The starting design was a 72-residue minibinder set against a GAD domain-containing protein from Enterobacteriaceae. All structures and binding outcomes described here were computed, and none was measured in an assay.

Target sequence: MSLLYLQVRANDPKGRVAALRVPGGASLTRKQIDEYGNFVKIYGAKGLAYIKVNERAKGLEGINSPVAKFLNAEIIEDILDRTAAQDGDMIFFGADNKKIVADAMGALRLKVGKALV

Starting design: DDPIDALFNKILYLVVKAYFVALDEEEEGEDGGEDEEREKKPSKLIMQYLKEAAKARKELKAARRKARRARQ

The binder lay with helix 1 across the target. Its Phe8 and Ile11 met the target helix bearing Ile75 and Ile79, while its Leu12, Tyr13 and Val16 covered target strands around Val17, Phe93 and Ala95. Further along, binder Val15, Tyr19 and Phe20 reached the target segments around Phe70 and Gly47. From helix 3, binder Leu50 touched target Phe70 and binder Arg64 paired with target Asp78. Each variant was built on, and compared with, the best design so far, called the reference.

## Variant 1: R64L

In the R64L variant, the predicted interaction with the target was weakened. Binder Arg64 had formed a salt bridge with target Asp78, though it also lay near the like charge of target Arg82. Leucine made no lasting contact, suggesting that the bridge was worth more than any relief from repulsion.

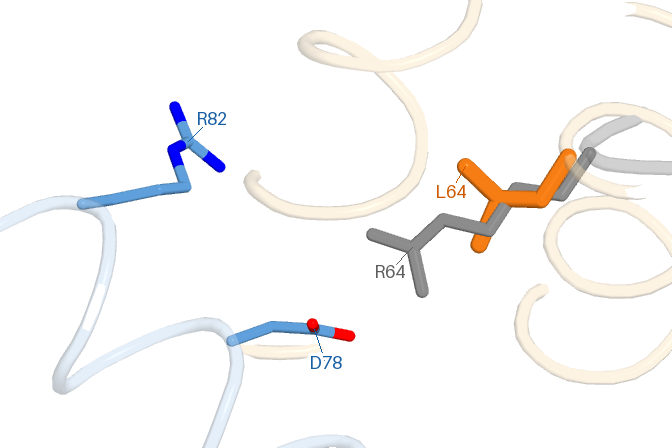
R64L near target Asp78 and Arg82, with the old side chain in gray, the new one in orange and target residues in blue. These views use one predicted model apiece and draw its polar contacts as dashes; a bond that most other predictions lack is treated as absent in the text.

## Variant 2: Y19A

Introduced into the reference, Y19A was predicted to loosen binding. Binder Tyr19 had rested against target Ala49, Pro66, Val67 and Phe70, whereas alanine reached only Phe70. Binder Phe20 took over a contact with target Ala49 from binder Val16, but a methyl group probably left this hydrophobic patch underfilled.

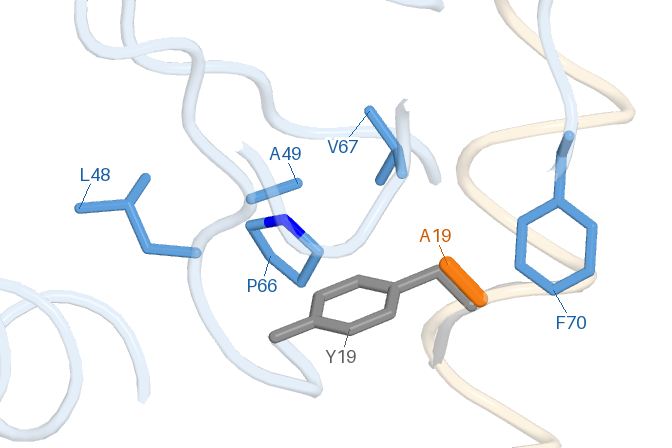
Y19A beside target Leu48, Ala49, Pro66, Val67 and Phe70.

## Variant 3: F8H

For the F8H variant, modelled binding deteriorated. Binder Phe8 had covered target Asp78, Ile79 and Arg82, while histidine kept only Arg82. The pose shifted, forming new hydrogen bonds but breaking the salt bridge from binder Asp5 to target Arg82 and separating binder Ile11 from target Ile75. A smaller, more polar ring seemed a poor partner for target Ile79.

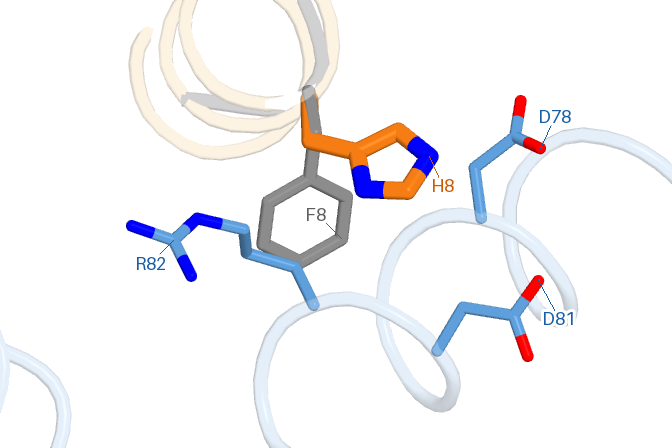
F8H with target Asp78, Asp81 and Arg82, the old binder overlaid on the new pose.

## Variant 4: D1P, I4V, L12I

With D1P, I4V and L12I, the predicted interaction was roughly preserved. Binder Pro1 lay against target Arg9 in place of a salt bridge, and binder Val4 lost a marginal touch on target Arg82. Binder Ile12 kept target Phe93 and traded Val17 for Ile79, plausibly because it remained a similarly sized hydrophobic residue. The reference stayed unchanged.

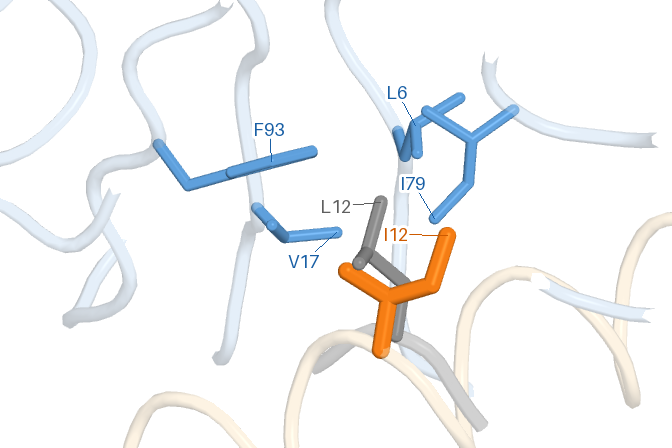
L12I among target Leu6, Val17, Ile79 and Phe93.

## Variant 5: R64P

Placed in the reference, R64P loosened predicted binding sharply. As with leucine, the salt bridge to target Asp78 vanished and nothing replaced it. The contacts did not explain the larger penalty, but proline lacks a backbone NH and may have disturbed the binder's helix 3.

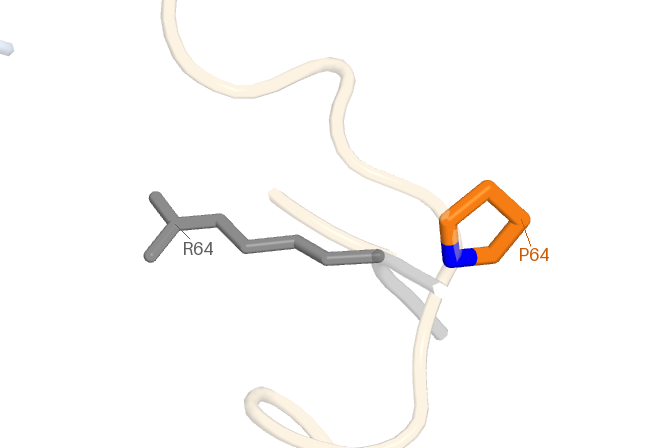
R64P with the old binder overlaid on the new pose and no target residue near enough to draw.

## Variant 6: A6I, F8D, Y13H

For A6I, F8D and Y13H together, computed binding deteriorated greatly. The binder could not be placed reliably, so its new contacts were unknown. Binder Ala6 had been outside the interface, but Phe8 and Tyr13 had both packed broadly against the target. Replacing both rings may have removed too much support, though this variant could not apportion the blame.

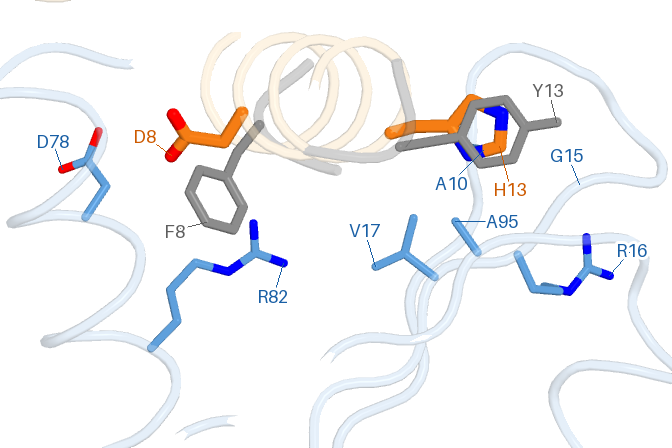
Y13H and F8D with target Ala10, Gly15, Arg16, Val17, Asp78, Arg82 and Ala95.

## Variant 7: F8D

In the variant with F8D alone, the predicted interaction was severely weakened. Aspartate only grazed target Arg82 and gave up Asp78 and Ile79. Binder Asp5 and Ile11 again lost their partners. A short, charged side chain could not cover the hydrophobic surface, and repulsion from target Asp78 may have made it worse than histidine.

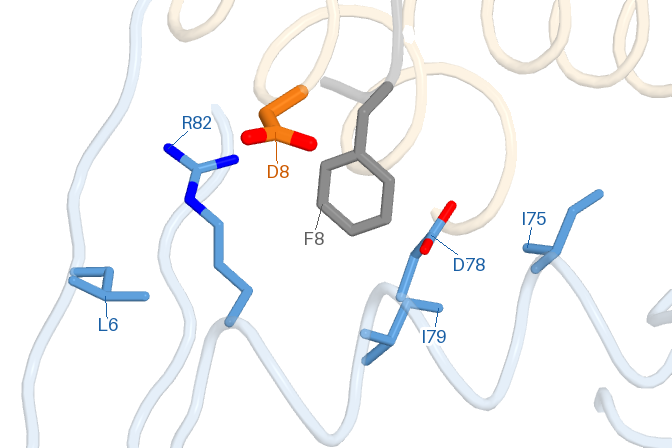
F8D near target Leu6, Ile75, Asp78, Ile79 and Arg82.

## Variant 8: K10I, V15I, R57K

Added to the reference, K10I, V15I and R57K left predicted binding about the same. Binder Ile10 reached target Ala10, binder Ile15 added target Val67 to Phe70 and Leu71, and binder Lys57 hydrogen-bonded to the backbone of target Phe70. Losses at binder Asn9, Tyr13 and Tyr19 may have offset these gains. The substitutions were not kept.

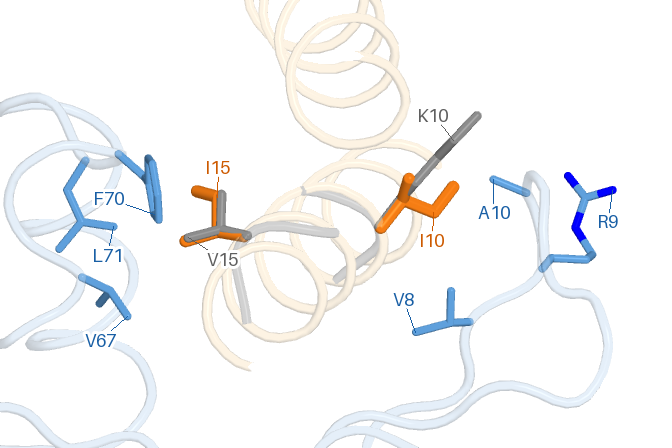
V15I and K10I with target Val8, Arg9, Ala10, Val67, Phe70 and Leu71.

## Variant 9: I4P, N9Q, Y13S

For I4P, N9Q and Y13S, modelled binding fell steeply. Binder Tyr13 had spanned target Ala10, Gly15, Arg16, Val17 and Ala95, whereas serine merely brushed Val17. Binder Gln9 scarcely reached target Val8, and binder Pro4 made no lasting contact. Losing the ring was a likely cause, although proline in helix 1 could also have contributed.

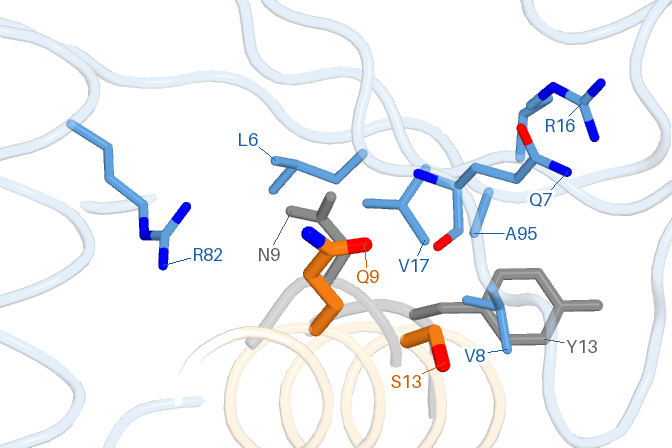
Y13S and N9Q with target Leu6, Gln7, Val8, Arg16, Val17, Arg82 and Ala95.

## Variant 10: F8Y, R57Q, R64A

With F8Y, R57Q and R64A, the predicted interaction was greatly weakened. Binder Tyr8 kept target Asp78 and Arg82 but lost Ile79, and binder Ala64 gave up the salt bridge to target Asp78. Binder Gln57 hydrogen-bonded to that aspartate, and binder Lys61 paired with target Glu74, apparently without compensating. Both losses echoed earlier single substitutions, but neither was isolated here.

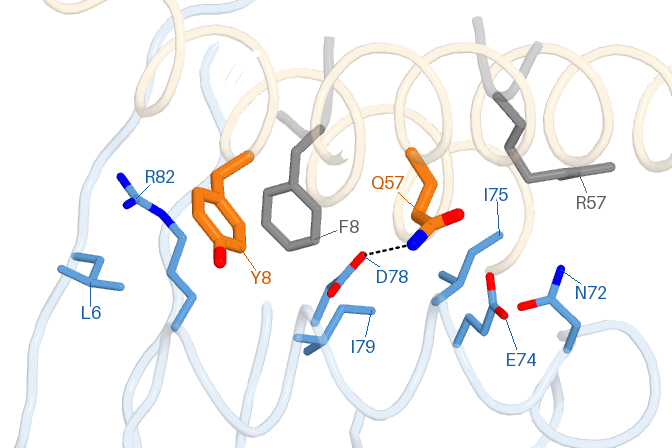
F8Y and R57Q with target Leu6, Asn72, Glu74, Ile75, Asp78, Ile79 and Arg82.

## Variant 11: Y19F

Engineered into the reference, Y19F was predicted to loosen binding. Phenylalanine retained tyrosine's contacts with target Ala49, Pro66, Val67 and Phe70, while binder Val16 lost target Ala49 and binder Leu12 gained target Ile79. These small changes offered no clear explanation. Since only a hydroxyl was removed, the site may have preferred a ring with some polarity.

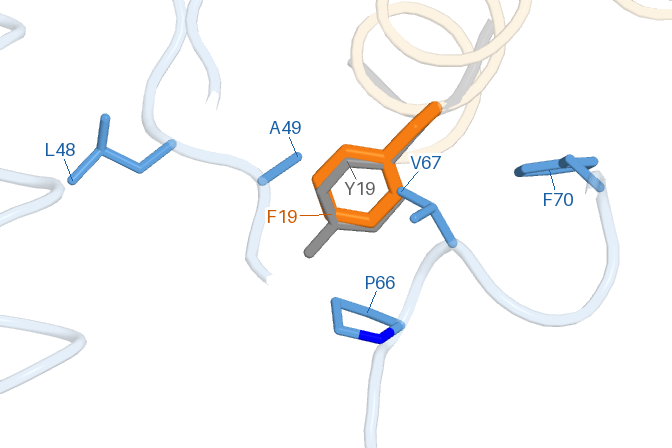
Y19F beside target Leu48, Ala49, Pro66, Val67 and Phe70.

## Variant 12: A6W, Y19L, F20T

For A6W, Y19L and F20T, computed binding deteriorated. Binder Leu19 kept target Ala49 and Pro66 but lost Val67 and Phe70. Binder Thr20 stayed on the target's Lys46 to Leu48 loop but no longer reached Ala95. Binder Trp6 found target Asn11, which presumably did not make up for shrinking two aromatic side chains.

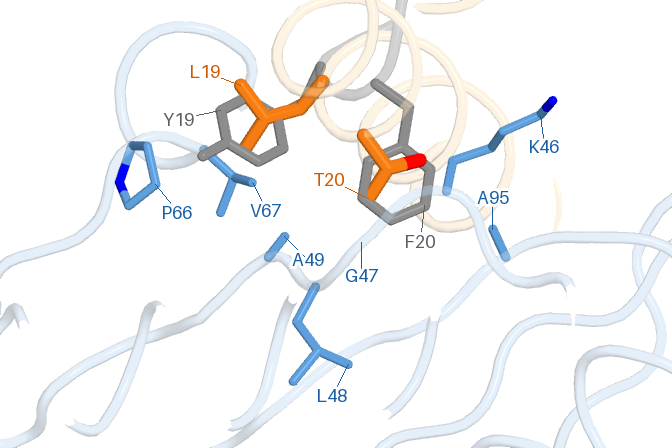
F20T and Y19L with target Lys46, Gly47, Leu48, Ala49, Pro66, Val67 and Ala95.

## Variant 13: F8V, V15R, E52D

In the F8V, V15R and E52D variant, the predicted interaction was weakened. Binder Val8 touched only target Asp78, so another replacement for phenylalanine had failed to reach Ile79. Binder Arg15 kept target Phe70 and Leu71 and added a backbone hydrogen bond to Phe70, but binder Val16 and Leu50 lost hydrophobic contacts. Binder position 52 stayed out of the interface. Thinner packing was the likely cost.

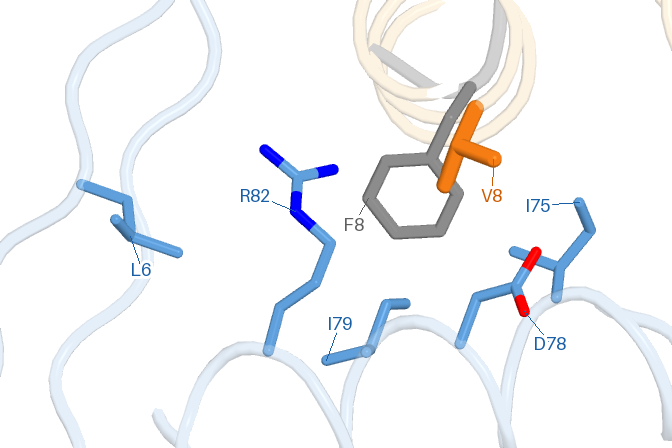
F8V near target Leu6, Ile75, Asp78, Ile79 and Arg82.

## Variant 14: I4K, Y13E, R57Q

Built into the reference, I4K, Y13E and R57Q loosened predicted binding. Binder Glu13 kept target Ala10 and Val17 and hydrogen-bonded to the backbone of target Asn11, but left Gly15, Arg16 and Ala95. Binder Gln57 formed hydrogen bonds with target Phe70 and Asn72, while binder Lys4 had no stable partner. The added polar contacts seemingly could not replace the lost packing.

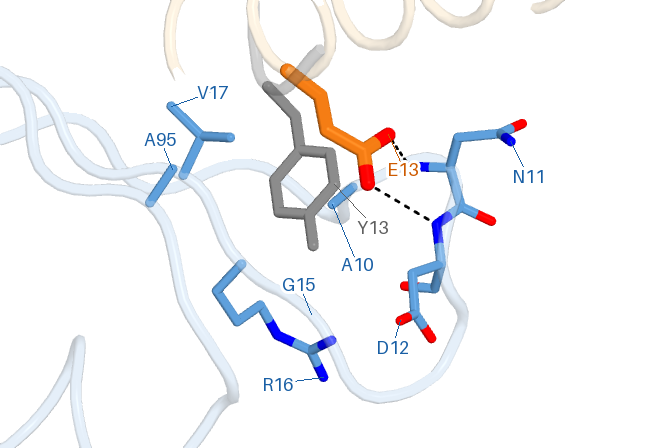
Y13E with target Ala10, Asn11, Asp12, Gly15, Arg16, Val17 and Ala95.

## Variant 15: K17R, Y19H, A22E

For K17R, Y19H and A22E, modelled binding improved. Binder Arg17 kept lysine's contact with target Ala95, adding a hydrogen bond to its backbone and a salt bridge with target Asp96. Binder Glu22 paired with target Lys69, which alanine had not reached. Binder His19 held target Ala49, Pro66 and Val67 and released Phe70, which binder Ala18 now touched.

Complementary charges around a retained ring plausibly explained the gain, though no substitution was tested alone. All three were carried forward in the new reference.

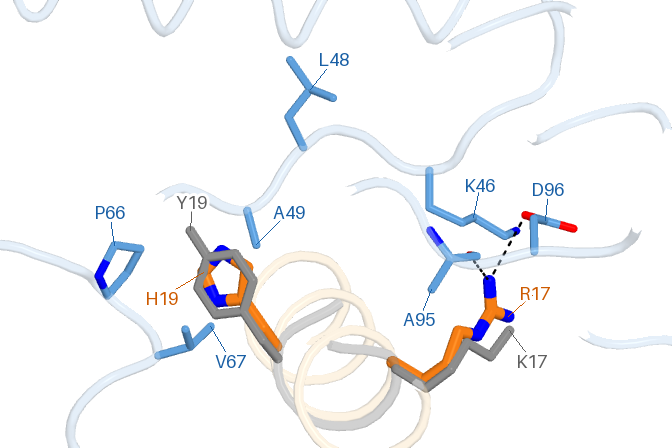
Y19H and K17R with target Lys46, Leu48, Ala49, Pro66, Val67, Ala95 and Asp96.

## Variant 16: R69E

In the R69E variant, the predicted interaction was essentially preserved. Neither arginine nor glutamate at binder position 69 made a lasting target contact, which probably explained why reversing the charge mattered so little. The reference kept its arginine.

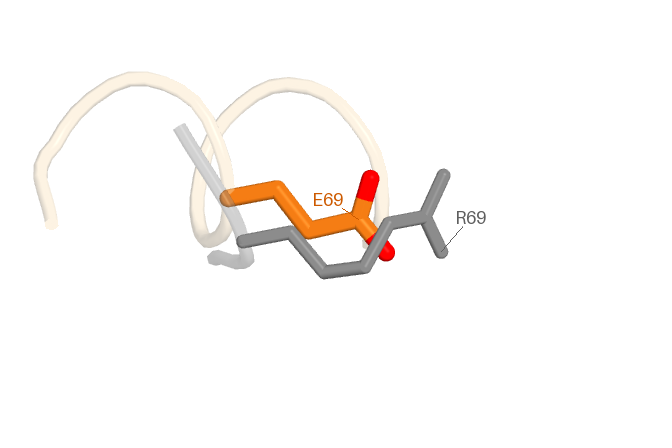
R69E, with no target residue near enough to draw.

## Variant 17: A53L

Introduced into the reference, A53L was predicted to tighten binding. Binder Ala53 had made no stable contact, but leucine reached from helix 3 to target Phe70. Binder Glu22 also settled against that ring, while binder Leu12 and Val16 gained target Ile79 and Gly94, respectively. The longer hydrophobic side chain probably helped bury Phe70, and it was kept.

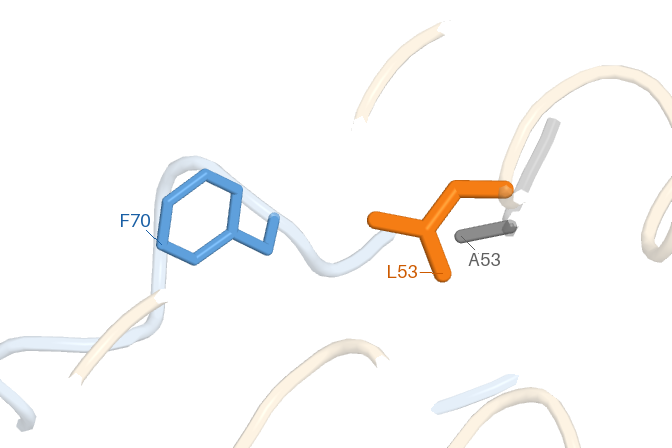
A53L beside target Phe70.

## The final design and the target's preferences

The best design combined K17R, Y19H, A22E and A53L. Its predicted binding was far better than that of the starting design, and its interface was modelled with confidence.

Final design: DDPIDALFNKILYLVVRAHFVELDEEEEGEDGGEDEEREKKPSKLIMQYLKELAKARKELKAARRKARRARQ

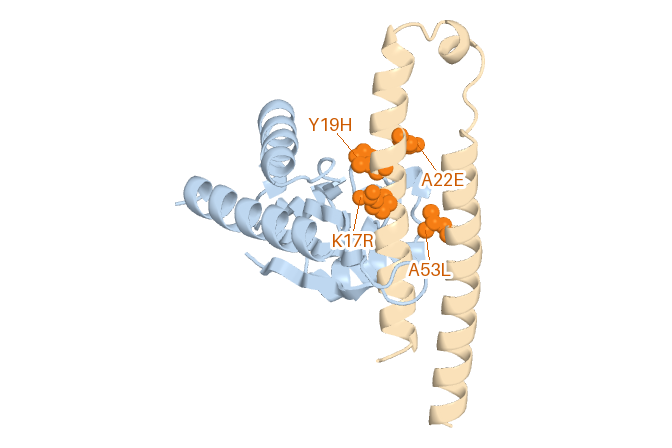
The whole final complex, with the target in pale blue, the binder in pale orange and side chains that differ from the start as orange spheres.

The predictions favored a hydrophobic stripe along binder helix 1, with phenylalanine at position 8 against target Ile79 and aliphatic residues at 11, 12, 15 and 16. Tyrosine at binder position 13 also appeared important, although it was only replaced in combinations. Binder position 19 seemed to suit a ring with a polar group, and the final histidine hydrogen-bonded to the backbone of target Leu48. Binder Phe20 covered the same target loop, while binder Leu50 and Leu53 helped enclose target Phe70.

Around this core, the models favored complementary charges: binder Arg64 against target Asp78 and Glu74 and, with less direct evidence, binder Asp5, Arg17 and Glu22 against target Arg82, Asp96 and Lys69, respectively. They disfavored small or polar replacements for binder Phe8 and Tyr13, purely nonpolar residues at 19, and removal of Arg64, especially by proline. Added hydrogen bonds did not rescue predicted binding in variants that gave up central packing.